Designing a minibinder against enoyl-(acyl carrier protein) reductase

The target is an enoyl-(acyl carrier protein) reductase from Paenibacillaceae, possibly one domain of it.

Target sequence: MIASGGGAIVNTSSILSSRPRANNAAYGSSKAGLEQLTRIIALEYAPYGIRANAVVPGDFKTEQQLADLGPEHLDGMKKESLVGRSGHPDEINEVAAFLLSDLSSYVTGAIYPVNGGLWV

The starting binder has 66 residues: QEPGIFGSLYRDKKNNTLTLQDDDGNIYTKTLTEEEVRKSRRKSSRAAIRVLRRIIRELQREARRR

Predicted starting complex, target first:
Amino acid sequence: MIASGGGAIVNTSSILSSRPRANNAAYGSSKAGLEQLTRIIALEYAPYGIRANAVVPGDFKTEQQLADLGPEHLDGMKKESLVGRSGHPDEINEVAAFLLSDLSSYVTGAIYPVNGGLWV
Amino acid sequence: QEPGIFGSLYRDKKNNTLTLQDDDGNIYTKTLTEEEVRKSRRKSSRAAIRVLRRIIRELQREARRR
Repeated sequence: MIASGGGAIVNTSSILSSRPRANNAAYGSSKAGLEQLTRIIALEYAPYGIRANAVVPGDFKTEQQLADLGPEHLDGMKKESLVGRSGHPDEINEVAAFLLSDLSSYVTGAIYPVNGGLWV
Repeated sequence: QEPGIFGSLYRDKKNNTLTLQDDDGNIYTKTLTEEEVRKSRRKSSRAAIRVLRRIIRELQREARRR
């Protein structure tokens, strides 16, 4: 889709695009492909004022989901992520909104991790 | 069941829409009101980010109810 007034695209990849985990071959490969597709879209549609970027989420949970999971999940996130917790959806939606906004006018073709330092 | 983060977001500045396409290919679109358009175009204002974030959540909720 080519809009004469320009626009922005934010695709959602996954930390599994670059962190191998068992039983995720198709998912991880498709997300790695999505990241390269994002770069190609950015390249091809830049002349039309369209920016394209991807966010790469780690672990995100609502307050309700966290309440349902209990302490084992919390302990895992303390050990495996630098921030020491799951992210809230608003924290990555803030990044997506920034990438859709004109404040990010110089950002295109970017693969943008939002993962609290998970599996660093 | 992962709320809030899936699919692709497209902002169309000519038609003033924000669209979410989920991983199954379903499309959910909001046309911005005049006030939302004005706020979303402020280049150095948190109002643009707040409006877009709120609309993103509305689209994500709609996708979950499907």

The site spans the target's Gly7–Thr12 strand, its Asp90–Leu100 helix and nearby loops. Below, target residues take three-letter names, while binder residues are spelled out. All structures and binding effects are computed, and only experiments could confirm them. Each mutant is compared with the baseline, the best design so far, and its edits are kept only if it becomes the new baseline.

1. What follows from changing leucine 9 to aspartate, aspartate 12 to proline and lysine 13 to tyrosine? Leucine 9 touches Leu100, aspartate 12 grazes Gly6, and lysine 13 salt-bridges Asp102. Prediction: The mutant is expected to be a far weaker binder. No reliable pose emerges. Burying a charge and putting proline in the pairing strand could each be responsible.

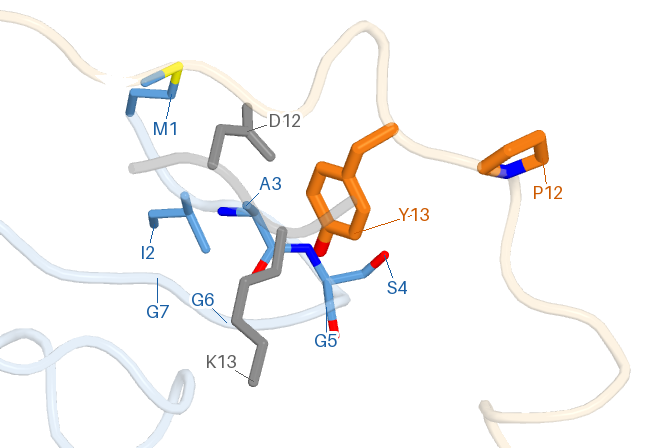
Lysine 13 to tyrosine and aspartate 12 to proline, overlaid on the baseline pose (old side chains gray, new orange), near target Met1–Gly7 (blue). These views use one predicted model apiece and draw its polar contacts as dashes; a bond that most other predictions lack is treated as absent in the text.

2. What about glutamine 1 to phenylalanine, aspartate 12 to serine and isoleucine 49 to leucine? Only isoleucine 49, in the second helix, makes firm contact, with Phe98 and Leu103. Prediction: Predicted binding is weaker. Leucine 49 adds Ala97 and phenylalanine 1 reaches Trp119, but packing lost elsewhere, on Gln65 and Gly7, may outweigh this.

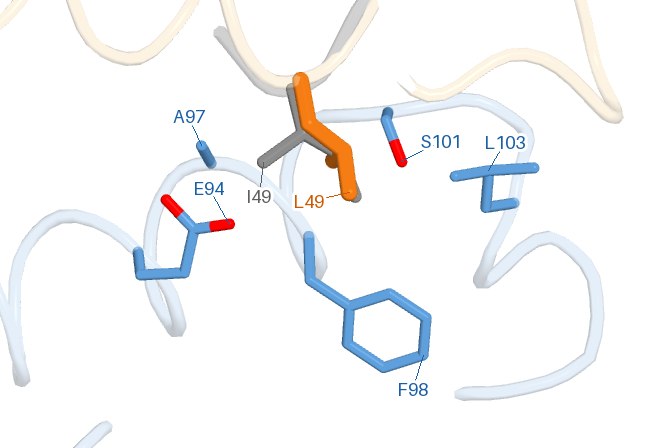
Isoleucine 49 to leucine, near Ala97, Phe98 and Leu103.

3. How do isoleucine 5 to phenylalanine, leucine 9 to isoleucine and glutamate 58 to lysine fare? The first two originals touch Ile92 and Leu100 respectively; the third is free. Prediction: Predicted binding is about unchanged. Phenylalanine 5 adds Pro57 and Phe60, and isoleucine preserves leucine's contacts, suggesting that a similar hydrophobic residue fits.

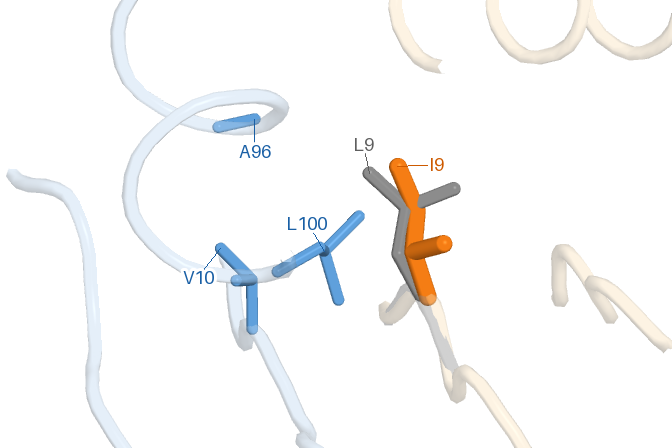
Leucine 9 to isoleucine, near Val10 and Leu100.

4. What comes of arginine 11 to histidine, alanine 48 to lysine and leucine 52 to lysine? Arginine 11 salt-bridges Asp102, alanine 48 is free, and leucine 52 covers Ala97 and Leu100. Prediction: This mutant is predicted to bind worse. Lysine 48 reaches Leu103, but the bridge disappears and lysine 52 brings charge to a nonpolar patch, both plausible costs.

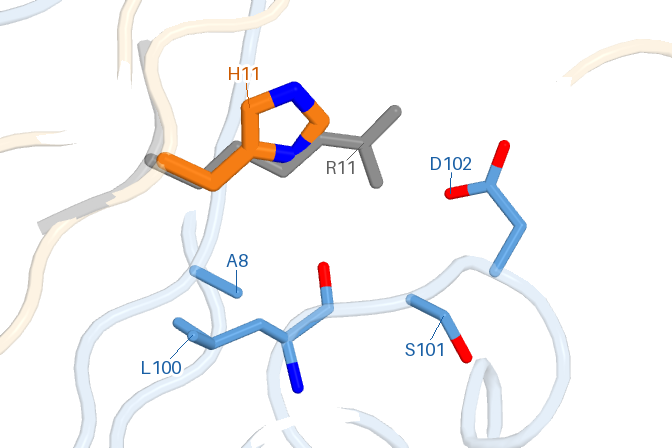
Arginine 11 to histidine, near Leu100 and Asp102.

5. What of glutamate 2 to phenylalanine, glycine 7 to leucine and aspartate 12 to asparagine? Only glycine 7 is well engaged, hydrogen-bonding to Thr12. Prediction: Expected binding stays similar. Leucine 7 keeps the backbone pairing, while phenylalanine 2 meets Pro57 and asparagine 12 meets Met1. These peripheral contacts apparently add little.

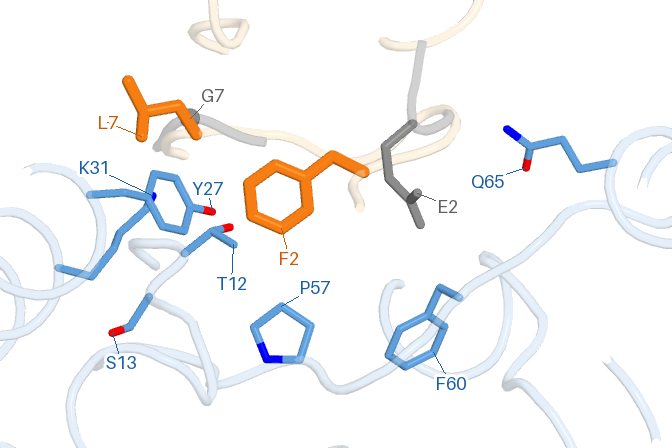
Glutamate 2 to phenylalanine and glycine 7 to leucine, near Pro57 and Thr12.

6. What happens with leucine 18 to arginine, leucine 52 to proline and arginine 53 to isoleucine? Leucine 18, in the second strand, grazes Leu100, leucine 52 rests on it, and arginine 53 salt-bridges Glu94. Prediction: Predicted binding is far weaker. The binder cannot be placed reliably, perhaps because proline disrupts its contacting helix.

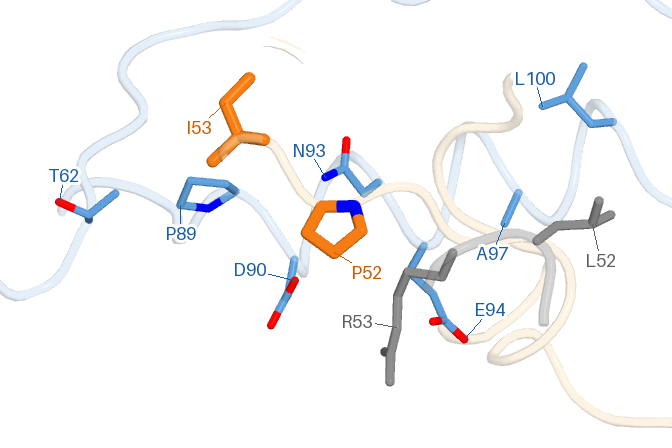
Arginine 53 to isoleucine and leucine 52 to proline, overlaid on the baseline pose near Glu94 and Ala97.

7. How do tyrosine 10 to valine, lysine 43 to arginine and isoleucine 49 to valine compare? The originals touch Ile9, Asp102 and the Phe98–Leu103 pair respectively. Prediction: The mutant is predicted to bind about equally well. Valine 10 retains Ile9, arginine 43 brushes Leu103 and valine 49 shifts to Ala97, so smaller nonpolar side chains seem tolerated.

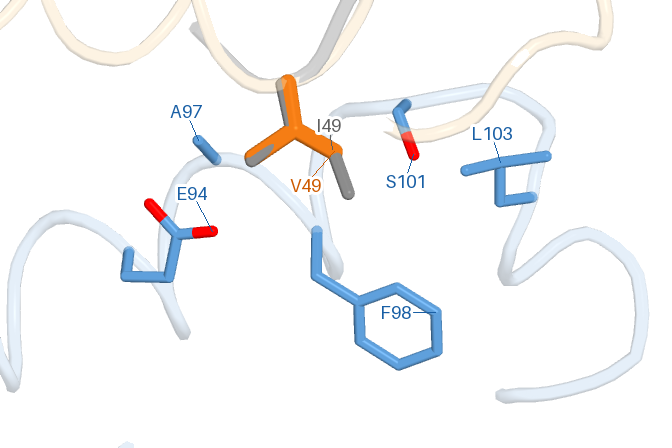
Isoleucine 49 to valine, near Ala97 and Phe98.

8. What follows from glutamine 1 to tyrosine, leucine 9 to tryptophan and lysine 13 to threonine? Glutamine 1 is free, leucine 9 meets Leu100, and lysine 13 pairs with Asp102. Prediction: A weaker binder is expected. Tryptophan adds packing against Val10, and threonine hydrogen-bonds to Gly5 and Gly6. The lost salt bridge or tryptophan's bulk may be the cost.

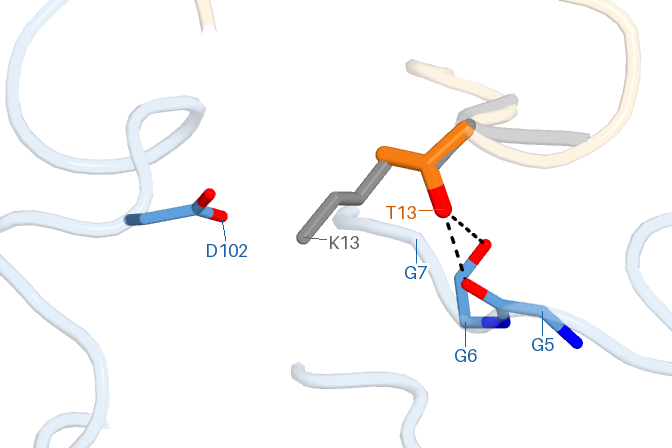
Lysine 13 to threonine, near Gly5, Gly6 and Asp102.

9. What about isoleucine 5 to leucine, lysine 13 to phenylalanine and arginine 41 to tyrosine? Isoleucine 5 touches Ile92; lysine 13 bridges to Asp102, which arginine 41 only grazes. Prediction: It is predicted to bind worse. Leucine 5 moves to Pro57, Phe60 and Pro89, and tyrosine 41 meets Asp102. Phenylalanine keeps lysine's glycine contacts, hinting that the missing charge matters.

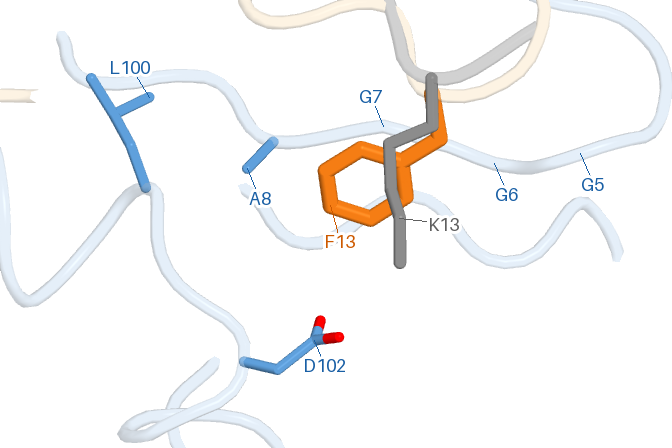
Lysine 13 to phenylalanine, near Gly6, Gly7 and Asp102.

10. What results from phenylalanine 6 to asparagine, lysine 14 to arginine and arginine 53 to histidine? The first two skim the target from loops; arginine 53 salt-bridges Glu94. Prediction: Predicted binding hardly changes. Arginine 14 meets Gly5, and histidine hydrogen-bonds to Glu94, possibly standing in for the bridge.

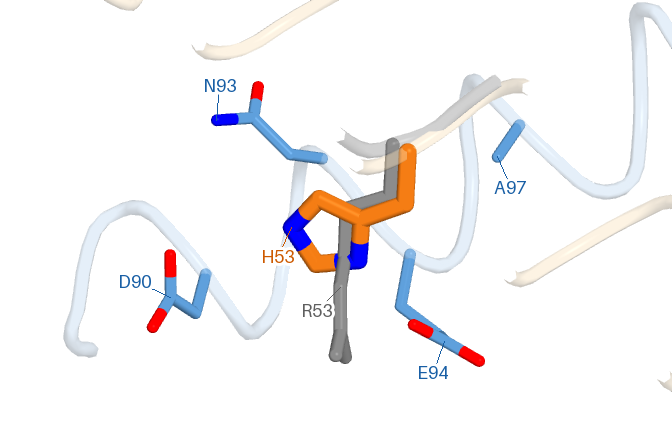
Arginine 53 to histidine, near Asp90, Asn93 and Glu94.

11. How do leucine 9 to glutamate, aspartate 23 to proline and isoleucine 49 to tyrosine fare? Leucine 9 contacts Leu100, aspartate 23 brushes Lys31, and isoleucine 49 meets Phe98 and Leu103. Prediction: The mutant is predicted to bind far worse. Tyrosine hydrogen-bonds to Glu94, but glutamate 9 loses Leu100, probably because charge suits that nonpolar surface poorly. Proline may contribute.

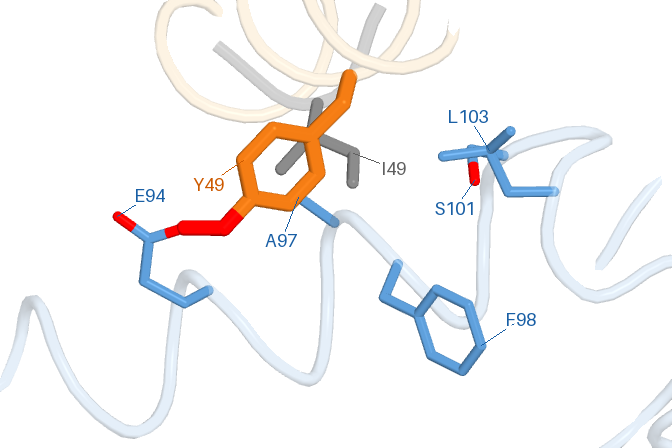
Isoleucine 49 to tyrosine, near Glu94 and Phe98.

12. What of leucine 9 to methionine, leucine 18 to alanine and arginine 53 to proline? Both leucines lie by Leu100, and arginine 53 pairs with Glu94. Prediction: Expected binding is far weaker. Methionine retains Leu100 and adds Ala96, so likelier causes are a cavity left by alanine, or proline straining the helix and removing the bridge.

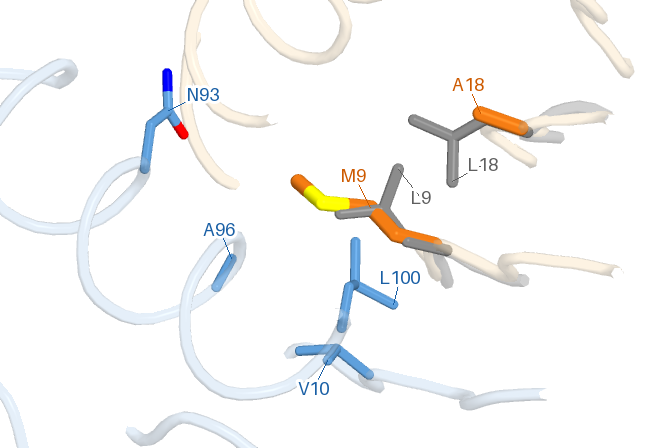
Leucine 9 to methionine and leucine 18 to alanine, near Ala96 and Leu100.

13. What comes of lysine 13 to threonine, leucine 18 to glutamine and lysine 43 to methionine? Both lysines contact Asp102, and leucine 18 skims Leu100. Prediction: This is expected to be a weaker binder. Methionine lies against Asp102 and Leu103, but position 13 loses its salt bridge, and polar glutamine may unsettle the binder's fold.

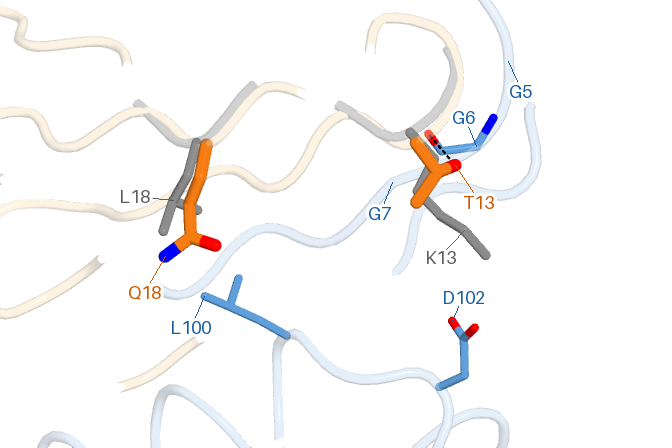
Lysine 13 to threonine and leucine 18 to glutamine, near Gly6, Leu100 and Asp102.

14. What about glycine 7 to alanine, serine 8 to glutamine and isoleucine 49 to valine? Glycine 7 bonds to Thr12 and serine 8 to Asn11; isoleucine 49 touches Phe98 and Leu103. Prediction: Predicted binding is stronger, and this mutant becomes the baseline. Glutamine keeps Asn11 and adds Ile9, valine meets Ala97, and phenylalanine 6 engages Val10, Thr12 and Val55. Valine 49 also appeared in the neutral mutant 7, so the strand edits may matter more, though neither is isolated.

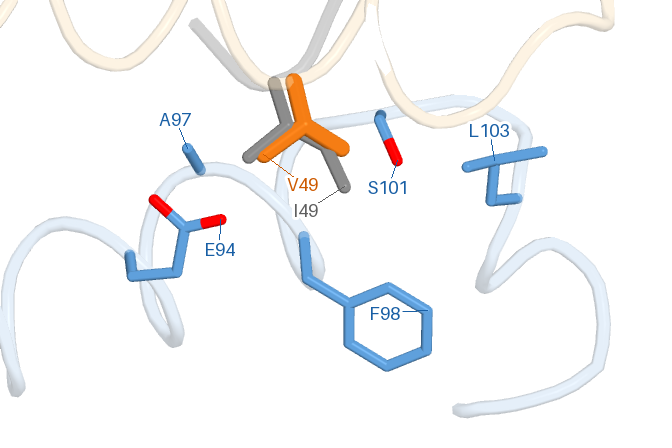
Isoleucine 49 to valine, near Ala97, Phe98 and Leu103.

15. What happens with leucine 18 to alanine, arginine 41 to lysine and isoleucine 56 to lysine? The first two only brush the target, while isoleucine 56 sits against Asn93, Ala96 and Ala97. Prediction: A far weaker binder is expected. Lysine 56 merely grazes Asn93, suggesting lost hydrophobic packing between the helices, perhaps compounded by alanine 18.

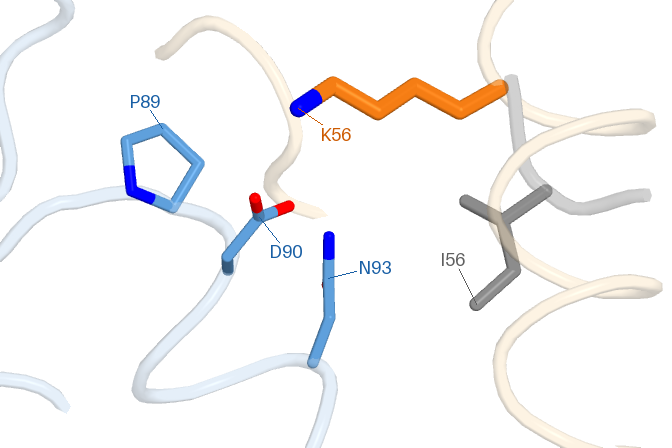
Isoleucine 56 to lysine, with the old binder overlaid on the new pose, near Asp90 and Asn93.

16. How do glutamate 2 to asparagine, glycine 4 to aspartate and asparagine 15 to lysine compare? Of these loop residues, only glutamate 2 holds the target, at Ser14. Prediction: Predicted binding is much the same. Asparagine 2 bonds to Gly58 and Phe60, and aspartate 4 meets Thr62 and Pro89. Isoleucine 5 loses Phe60 and Ile92, possibly cancelling the gains.

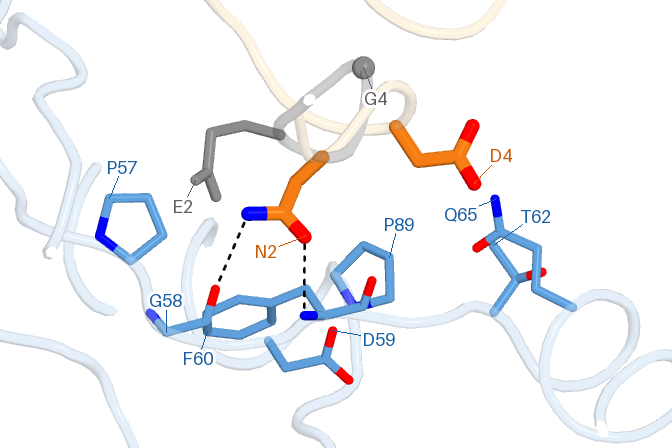
Glutamate 2 to asparagine and glycine 4 to aspartate, near Phe60, Thr62 and Pro89.

17. What follows from arginine 11 to leucine, lysine 43 to arginine and serine 45 to glycine? Arginine 11 touches Leu100 and salt-bridges Asp102; the others lie by Leu103. Prediction: The mutant is predicted to bind better and becomes the baseline. Leucine keeps Leu100 and the backbone pairing with Ala8, while arginine 43 takes over the bridge and glycine grazes Leu103. Dividing the nonpolar and charged roles may help, since arginine 43 formed no bridge in mutant 7.

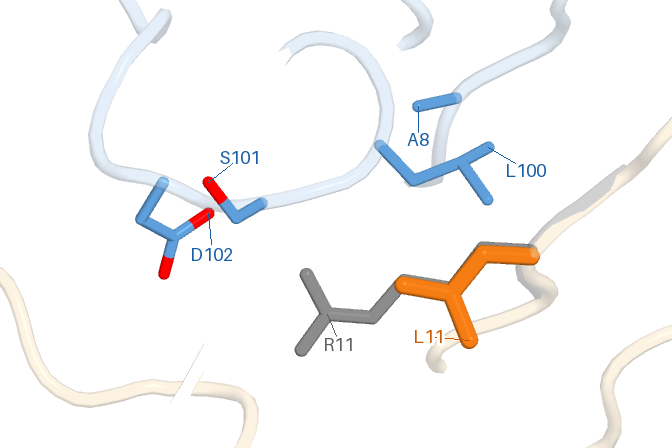
Arginine 11 to leucine, near Ala8, Leu100 and Asp102.

18. What of leucine 9 to arginine, lysine 14 to glutamate and arginine 42 to proline? Leucine 9 rests on Leu100; the others make glancing contacts. Prediction: Predicted binding is far weaker. Arginine 9 hydrogen-bonds to Thr12 and Asn93, and glutamate 14 to Ser4, but phenylalanine 6 loses its packing, perhaps displaced by the long, charged arginine. Proline 42 may also contribute.

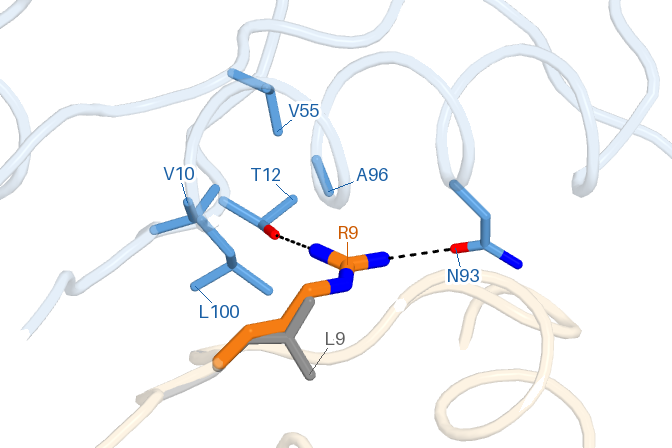
Leucine 9 to arginine, near Thr12, Asn93 and Leu100.

The best design is mutant 17, which also carries the edits of mutant 14 and is predicted to bind far better than the start.

Final sequence: QEPGIFAQLYLDKKNNTLTLQDDDGNIYTKTLTEEEVRKSRRRSGRAAVRVLRRIIRELQREARRR

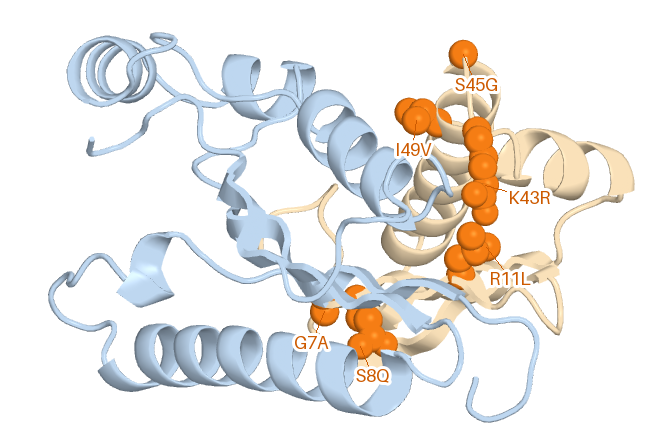
The final complex, with the target pale blue, the binder pale orange and changed side chains as orange spheres.

The predictions favor a binder that pairs its backbone with the target's strand through positions 7, 9, 11 and 13, supported by phenylalanine 6 and glutamine 8. They favor medium-sized hydrophobic side chains at 9, 11, 49, 52 and 56, facing Ala97 and Leu100. Around this patch, they favor positive charges at 13 and 43 for Asp102, and a hydrogen-bond donor at 53 for Glu94.

Because edits came in groups, the cautions are inferences: avoid charge at 9, 52 or 56, new prolines, and replacing lysine 13 or leucine 18. Extra contacts from the binder's first few residues bring no evident predicted gain.